# Editing an antibody Fv against Yaf9

An arginine projects from a strand of our target, where the starting antibody meets it with light-chain backbone and aromatic side chains. The target is Yaf9, the protein AF-9 homolog of Schizosaccharomyces pombe. Every structure and outcome here is computed, and none has been confirmed by experiment.

Here is the target: MAPNTRVSKCQISRPILVGNDAKPLTKEEKEKAPTDHTHTWRIFVEGVDGEDISKWVRKVVFKLHDTYNNPTRTIESPPFEVIETGWGEFDIMVRIFFAPEAHEKALTFYHHLKLHPYGPRMEEMKASGGLVESVQYEEIVFNEPFEYTYKLLSQNPIGDGHGLAVESEPDHPFSQQLEQDEADKLDFAIQEVKKTIEMYKQQVQSLQGQKSSTPVE

Here is the starting Fv: VH: QVQLVQSGAEVKKPGASVKVSCKASGYTFTSYYMNWVRQAPGQGLEWIGVINPSRGSTWLDQKFKDRVTITVDKSTSTAYMELSSLRSEDTAVYYCARSGYVQRTGSGDYFDYWGQGTLVTVSS VL: EIVLTQSPATLSLSPGERATLSCRASQSVEYSGYSYMNWFQQKPGQPPKLLIHDASNRATGVPSRFSGSGSGTDFTLTISSLEPEDFAVYFCQQYSDWPYTFGGGTKVEIK

In silico complex, binder last:
Amino acid sequence: MAPNTRVSKCQISRPILVGNDAKPLTKEEKEKAPTDHTHTWRIFVEGVDGEDISKWVRKVVFKLHDTYNNPTRTIESPPFEVIETGWGEFDIMVRIFFAPEAHEKALTFYHHLKLHPYGPRMEEMKASGGLVESVQYEEIVFNEPFEYTYKLLSQNPIGDGHGLAVESEPDHPFSQQLEQDEADKLDFAIQEVKKTIEMYKQQVQSLQGQKSSTPVE
Amino acid sequence: QVQLVQSGAEVKKPGASVKVSCKASGYTFTSYYMNWVRQAPGQGLEWIGVINPSRGSTWLDQKFKDRVTITVDKSTSTAYMELSSLRSEDTAVYYCARSGYVQRTGSGDYFDYWGQGTLVTVSS
Amino acid sequence: EIVLTQSPATLSLSPGERATLSCRASQSVEYSGYSYMNWFQQKPGQPPKLLIHDASNRATGVPSRFSGSGSGTDFTLTISSLEPEDFAVYFCQQYSDWPYTFGGGTKVEIK
Repeated sequence: MAPNTRVSKCQISRPILVGNDAKPLTKEEKEKAPTDHTHTWRIFVEGVDGEDISKWVRKVVFKLHDTYNNPTRTIESPPFEVIETGWGEFDIMVRIFFAPEAHEKALTFYHHLKLHPYGPRMEEMKASGGLVESVQYEEIVFNEPFEYTYKLLSQNPIGDGHGLAVESEPDHPFSQQLEQDEADKLDFAIQEVKKTIEMYKQQVQSLQGQKSSTPVE
Repeated sequence: QVQLVQSGAEVKKPGASVKVSCKASGYTFTSYYMNWVRQAPGQGLEWIGVINPSRGSTWLDQKFKDRVTITVDKSTSTAYMELSSLRSEDTAVYYCARSGYVQRTGSGDYFDYWGQGTLVTVSS
Repeated sequence: EIVLTQSPATLSLSPGERATLSCRASQSVEYSGYSYMNWFQQKPGQPPKLLIHDASNRATGVPSRFSGSGSGTDFTLTISSLEPEDFAVYFCQQYSDWPYTFGGGTKVEIK
């Protein structure tokens, strides 16, 4: 109908985290798990810094390996996550669905489930008893959203009340009001990344001190 | 303008491997998903998998399991598909196909541009 | 996985005639008013060419004689008046669930 039209020349971005954590099963947990399972793991979609994404995410579908019972897992309310046990790493398809009123097609992400310590943070993960995290920062771009989505996101800014729509062209009527919000959102995301980098730097320095006394291959 | 140019035809024996390339031009390579699809002679189309060229994350159809690897080289805007342990039923034309914008709503996963295809023949 | 069944397998027609091609999905490919169904044309020795995306939207450069319709599980591609260049094989393709799958095709040939 006419009142549900798209806001032209408008883009709104929202940060999310797509990822998994995992750890080895304890002896007690292993007794209750299938015999060949070695880890518990959790795949998730969540907001940055605890932001509540359920206001604009209607559901998340996680497609697991075919060996799991009901491998298509539909999560219709937060937390948008699946918790399972297993032994192998595989790719999980993650599809994010929006409210029907938004008139947006679902958006797809692909995530490799990580169970084992490897890569740049390998020594950190081993030091934490095999606790593994593999988390990606993603930015969903709503391109020319329907008025429903525009109002919803504009009324629910991220962080300190910012993260409103920005105009994709300078002469759009919303440009002046929304440009500052996009800049504020970027500043917030940059600060979160900087905090994460500083935390890793401190952990790497600590592990390098330990590592220099015990050579590894 | 958008163009996907694939490597030439290959003839292989059973048990060998093949690596097909797909060089993209005319668009920002890392902004779109890249897919691989095959077609056996006289048969329909079969989706193999997809890669996000920016992240390197993939999904592969389970029927290919550990025989297929999909990769990209961002510096040359080239995608690769490698299929190992070849069987006679792997004889097919292999296509690369671009699909939707990564991380952007309003884009669907529809294959709007295809490479010319690469015939891989597996014979004893 | 979602199976797509196309009918008829072959459609023998003359130029100027109307072609009606059917595609049926084994389960719904629809969410929130969107049907995750596409149509492709393929001529011998060529890659597939996207004709229709999301059930009813013509791809860039596709003539208006091509139209798509349907929802849920039942989809139709219509060519209102066949031109000589329209004699080809047509495939439907779903992207509602993984793996993405194609129909077996309908060959439209000169009578």

H: and L: mark the binder's heavy and light chains, each numbered sequentially, and residues without a prefix belong to the target. Our arginine is Arg95. Nearby, binder aromatics gather around Met93 and Tyr110, while CDR-H3 pairs with the strand backbone at Val141. We compare each variant with the reference, the best design so far.

Variant 1. We begin with H:Val102 to Thr, H:Gln103 to Ile, H:Thr105 to Val, L:Ser32 to Asn and L:Gly33 to Asp. Computed binding goes up, and this becomes the reference. H:Ile103 trades a hydrogen bond to Glu138 for contact with Phe174. H:Val105 gives up threonine's hydrogen bond to Glu104 but still lies against Phe98 and Phe142, fitting neighbours for a nonpolar side chain. Both keep their backbone pairing with Val141. L:Asn32 adds a hydrogen bond to the Phe98 backbone, L:Asp33 bonds to His103, and H:Thr102 only grazes the target. We cannot yet divide the credit.

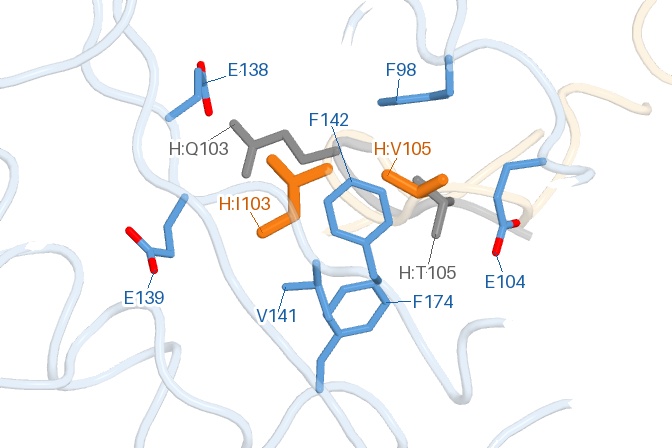
H:Thr105 to Val and H:Gln103 to Ile, with old side chains gray, new ones orange, and target residues including Phe98, Glu138, Val141 and Phe142 blue. Only one of the repeated predictions is pictured each time, with dashes for its possible hydrogen bonds; the text goes by what most predictions agree on, which may be fewer bonds.

Variant 2. Next comes H:Gln62 to Arg, in the framework. Predicted affinity is about the same, so the reference stays. A hydrogen bond and packing with His65 give way to a salt bridge with Asp66, plausibly an even exchange.

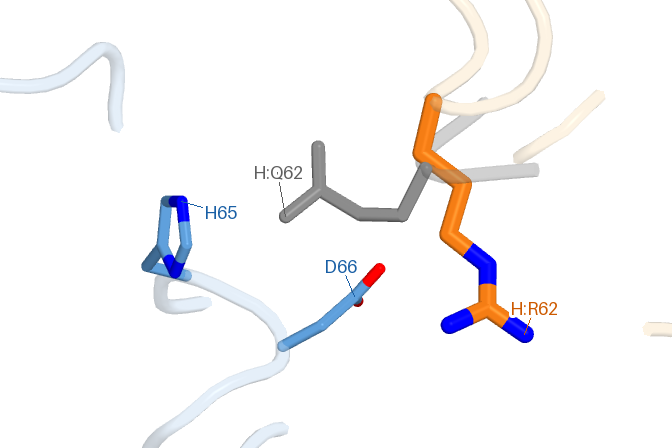
H:Gln62 to Arg beside target His65 and Asp66.

Variant 3. Now take H:Ser54 to Asn, H:Arg104 to Thr and H:Tyr113 to Val. Computed binding holds steady, and the edits are set aside. H:Asn54 finds a hydrogen bond to Glu182, and H:Thr104 rests against His172 and Pro173 where arginine touched Asn143. Neither residue at H:113 engages the target.

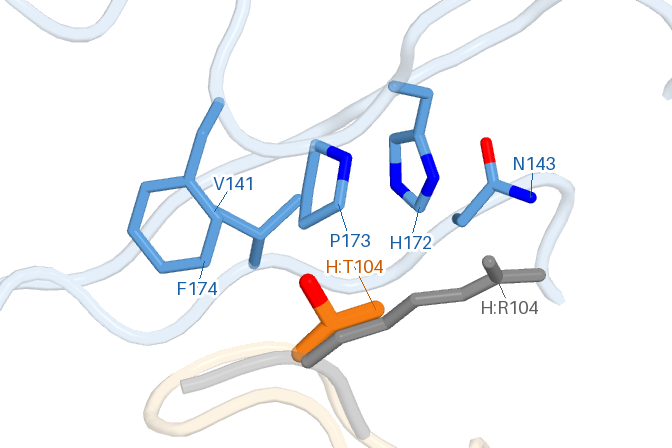
H:Arg104 to Thr with target Asn143, His172 and Pro173.

Variant 4. The edit is L:Tyr31 to Phe. It performs much like the reference in silico and is not kept. Removing the hydroxyl removes a hydrogen bond to the Phe98 backbone, but the ring still sits against Lys59 and Phe97. The ring therefore seems to be the more useful part.

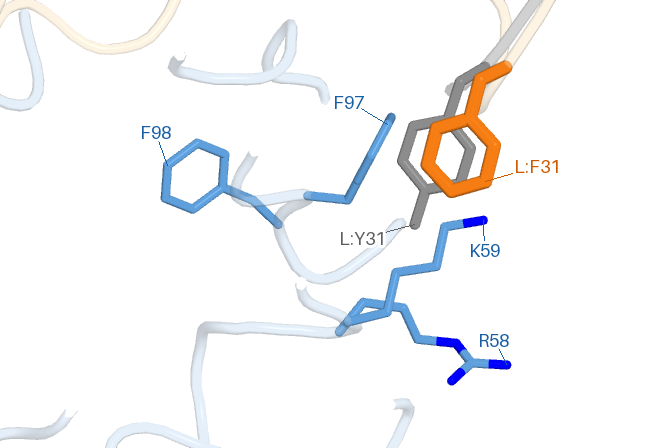
L:Tyr31 to Phe near target Lys59, Phe97 and Phe98.

Variant 5. H:Ile103 to Gln restores a starting residue. This variant is predicted to bind more weakly, so isoleucine stays. Glutamine recovers its hydrogen bond to Glu138 and keeps the Val141 pairing, but loses Phe174, and the H:Gly106 backbone lets go of Lys105. Perhaps the recovered bond scarcely repays the cost of shedding water, or beta-branched isoleucine better supports the extended backbone that strand pairing needs.

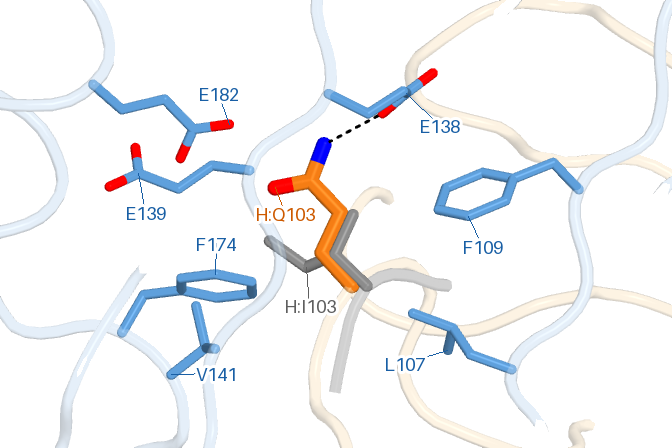
H:Ile103 to Gln among target Glu138, Val141 and Phe174.

Variant 6. Here we combine H:Gln62 to Arg, H:Arg104 to Thr and H:Tyr113 to Val. Predicted affinity is higher, and all three enter the reference. H:Arg62 again exchanges His65 for a salt bridge with Asp66. H:Thr104 only brushes Leu107, Val141 and Asn143, where arginine leaned on Asn143, and H:Val113 makes no lasting contact. Each edit has already appeared in a neutral variant, and the contacts do not explain why this combination differs.

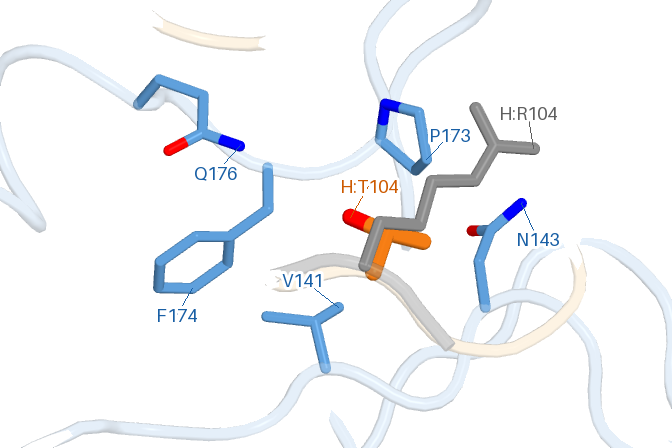
H:Arg104 to Thr with target Val141, Asn143 and Pro173.

Variant 7. Consider H:Ser99 to Gly with L:Asn32 to Gln. The pair is expected to make little difference, and we keep the reference. Position H:99 has no stable contact either way. The longer L:Gln32 still touches Pro100 but loses the hydrogen bond to the Phe98 backbone, which suggests that this bond is dispensable.

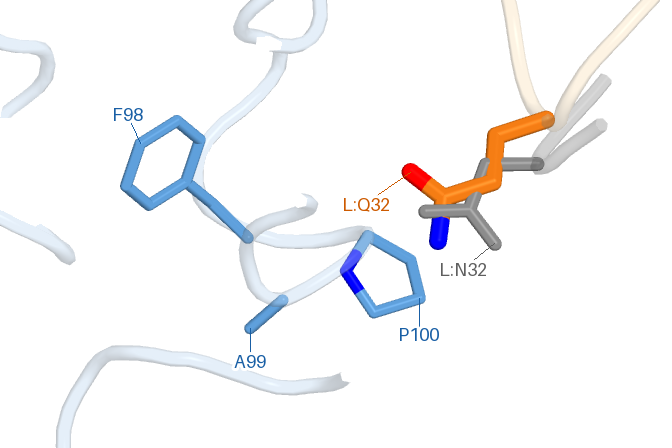
L:Asn32 to Gln beside target Phe98, Ala99 and Pro100.

Variant 8. This one joins H:Ser99 to Gly and L:Asn32 to Gln with H:Gly108 to Asp. Computed binding is essentially unchanged, and nothing carries forward. Aspartate forms a salt bridge with Lys105, which glycine only skimmed. Meanwhile, L:Asp54 stops packing against that lysine, H:Trp59 leaves Met93, and H:Ser57 loses its bond to the Tyr110 backbone. These losses may offset the new charge pair.

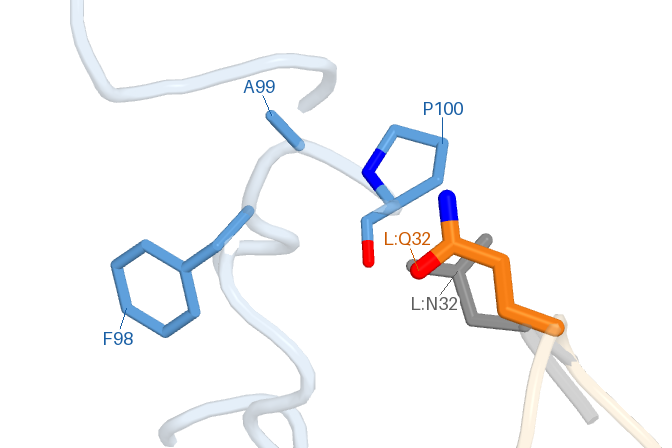
L:Asn32 to Gln near target Phe98, Ala99 and Pro100, with the old binder laid onto the new pose.

Variant 9. We turn to H:Arg55 to Tyr and H:Ile103 to Tyr. Predicted affinity is far lower, and the reference stands. H:Tyr55 touches Gln136 but forfeits arginine's salt bridge to Glu138 and hydrogen bond to the Tyr137 backbone. H:Tyr103 keeps the Val141 pairing and reaches Leu178 and Glu182, while L:Trp98 loses its packing against Arg95. The missing charge, the added bulk or both could be responsible, since neither edit is tested alone.

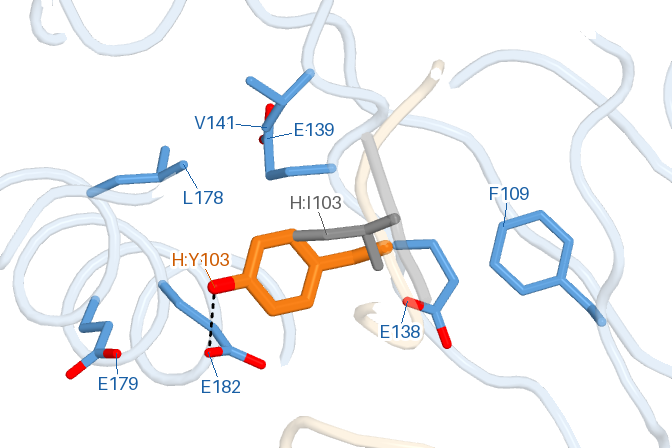
H:Ile103 to Tyr among target Val141, Leu178 and Glu182.

Variant 10. Now we pair H:Ser99 to Gly with H:Val113 to Tyr. In silico this roughly ties with the reference, which remains in place. Neither position holds the target before or after, consistent with that result.

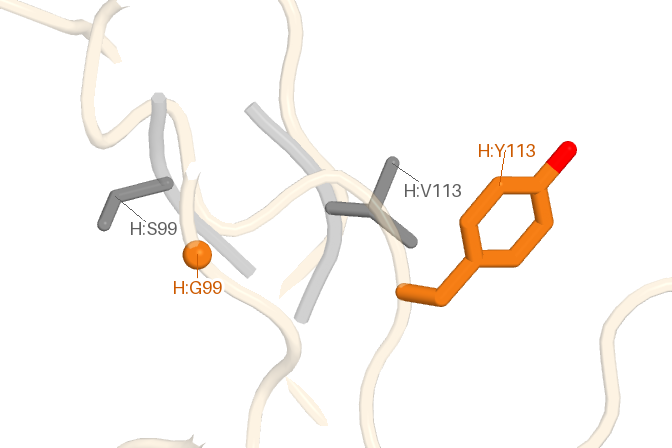
H:Ser99 to Gly and H:Val113 to Tyr, with no target residue close enough to draw.

Variant 11. The edits are H:Asp109 to Tyr, H:Phe111 to Met and L:Asn32 to Gln. The variant is predicted to bind about as tightly and is not adopted. Where aspartate barely reached Tyr110, H:Tyr109 lies against Thr108 and bonds to its backbone. Position H:111 stays out of contact. L:Gln32 loses the Phe98 bond and L:Tyr100 loses its bond to Arg95, so gains and losses may cancel.

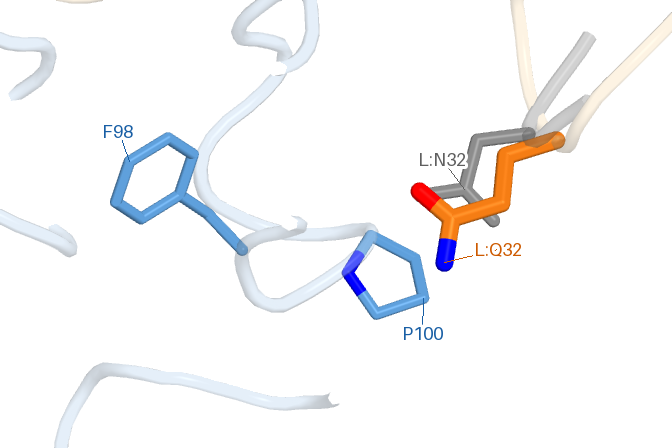
L:Asn32 to Gln beside target Phe98 and Pro100, with the old binder superimposed on the new pose.

Variant 12. Take H:Ser99 to Gly, H:Gly100 to Glu and H:Val113 to Tyr. This variant outperforms the reference in silico and replaces it. Glycine at H:100 offered no stable contact, whereas glutamate forms a salt bridge with Arg95. Elsewhere, H:Tyr33 settles against Thr108, and H:Val105 gains contact with Leu107 and backbone pairing with Asn143. The other two edits remain out of contact and were neutral in variant 10, so the gain points to glutamate, probably through its charge complementing the arginine.

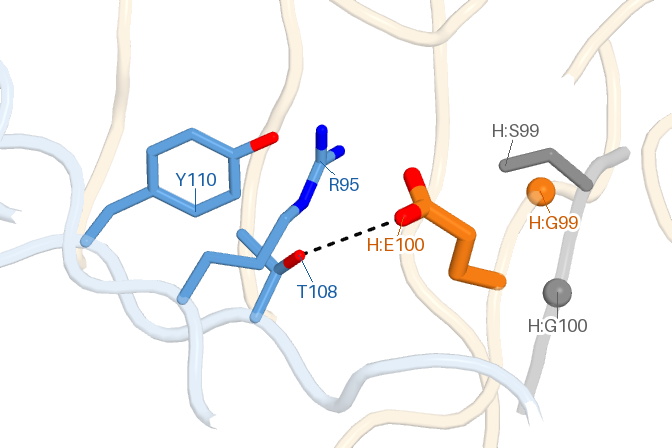
H:Gly100 to Glu and H:Ser99 to Gly with target Arg95, Thr108 and Tyr110.

Variant 13. Next is H:Gly108 to Ser. It is expected to hurt slightly, so glycine stays. In this reference the glycine backbone hydrogen-bonds to Lys105, while serine makes only glancing contact. A side chain may nudge the loop out of position, although aspartate, which could pair with the lysine, was tolerated in variant 8.

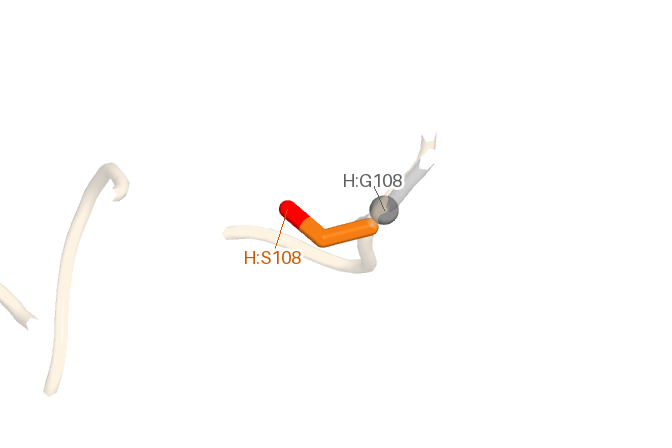
H:Gly108 to Ser, with no target residue near enough to show.

Variant 14. Consider H:Glu100 to His. Computed binding goes down sharply, and we keep glutamate. The salt bridge to Arg95 disappears, and histidine finds no stable partner. Neighbouring packing against Thr108, Tyr110 and Met93 also thins. Histidine cannot supply the negative charge, and its ring may disturb the surrounding interface.

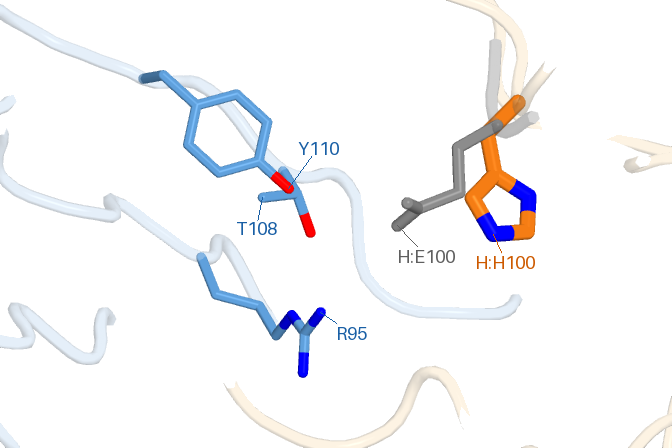
H:Glu100 to His with target Arg95, Thr108 and Tyr110.

The best design overall is variant 12, which also inherits the edits of variant 1, plus H:Arg62 and H:Thr104. It is predicted to bind far more tightly than the start, with a confidently modelled interface.

Here is its sequence: VH: QVQLVQSGAEVKKPGASVKVSCKASGYTFTSYYMNWVRQAPGQGLEWIGVINPSRGSTWLDRKFKDRVTITVDKSTSTAYMELSSLRSEDTAVYYCARGEYTITVGSGDYFDYWGQGTLVTVSS VL: EIVLTQSPATLSLSPGERATLSCRASQSVEYNDYSYMNWFQQKPGQPPKLLIHDASNRATGVPSRFSGSGSGTDFTLTISSLEPEDFAVYFCQQYSDWPYTFGGGTKVEIK

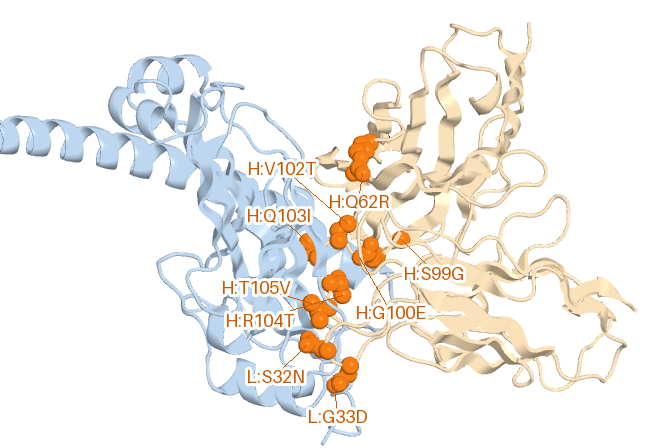
The final complex, with the target pale blue, the binder pale orange, and side chains that differ from the start as orange spheres.

So what does this target want? Most clearly, the predictions favor an acidic side chain at H:100, facing Arg95. They also favor compact, branched, nonpolar residues where CDR-H3 pairs with the Val141 strand: isoleucine at H:103 and, less certainly, valine at H:105. The modelled interface retains H:Tyr33, H:Trp59 and L:Trp98 around Tyr110, and an aromatic ring at L:31 against Phe97. Opposite charges complete it, with H:Arg55 at Glu138, H:Arg62 at Asp66, L:Asp54 at Lys105 and L:Asp97 at Lys63.

The predictions argue against histidine at H:100, glutamine at H:103, tyrosines at H:55 and H:103 together and, mildly, serine at H:108. They also suggest weighing each new contact against those it displaces, because an added hydrogen bond or salt bridge often leaves computed binding where it was.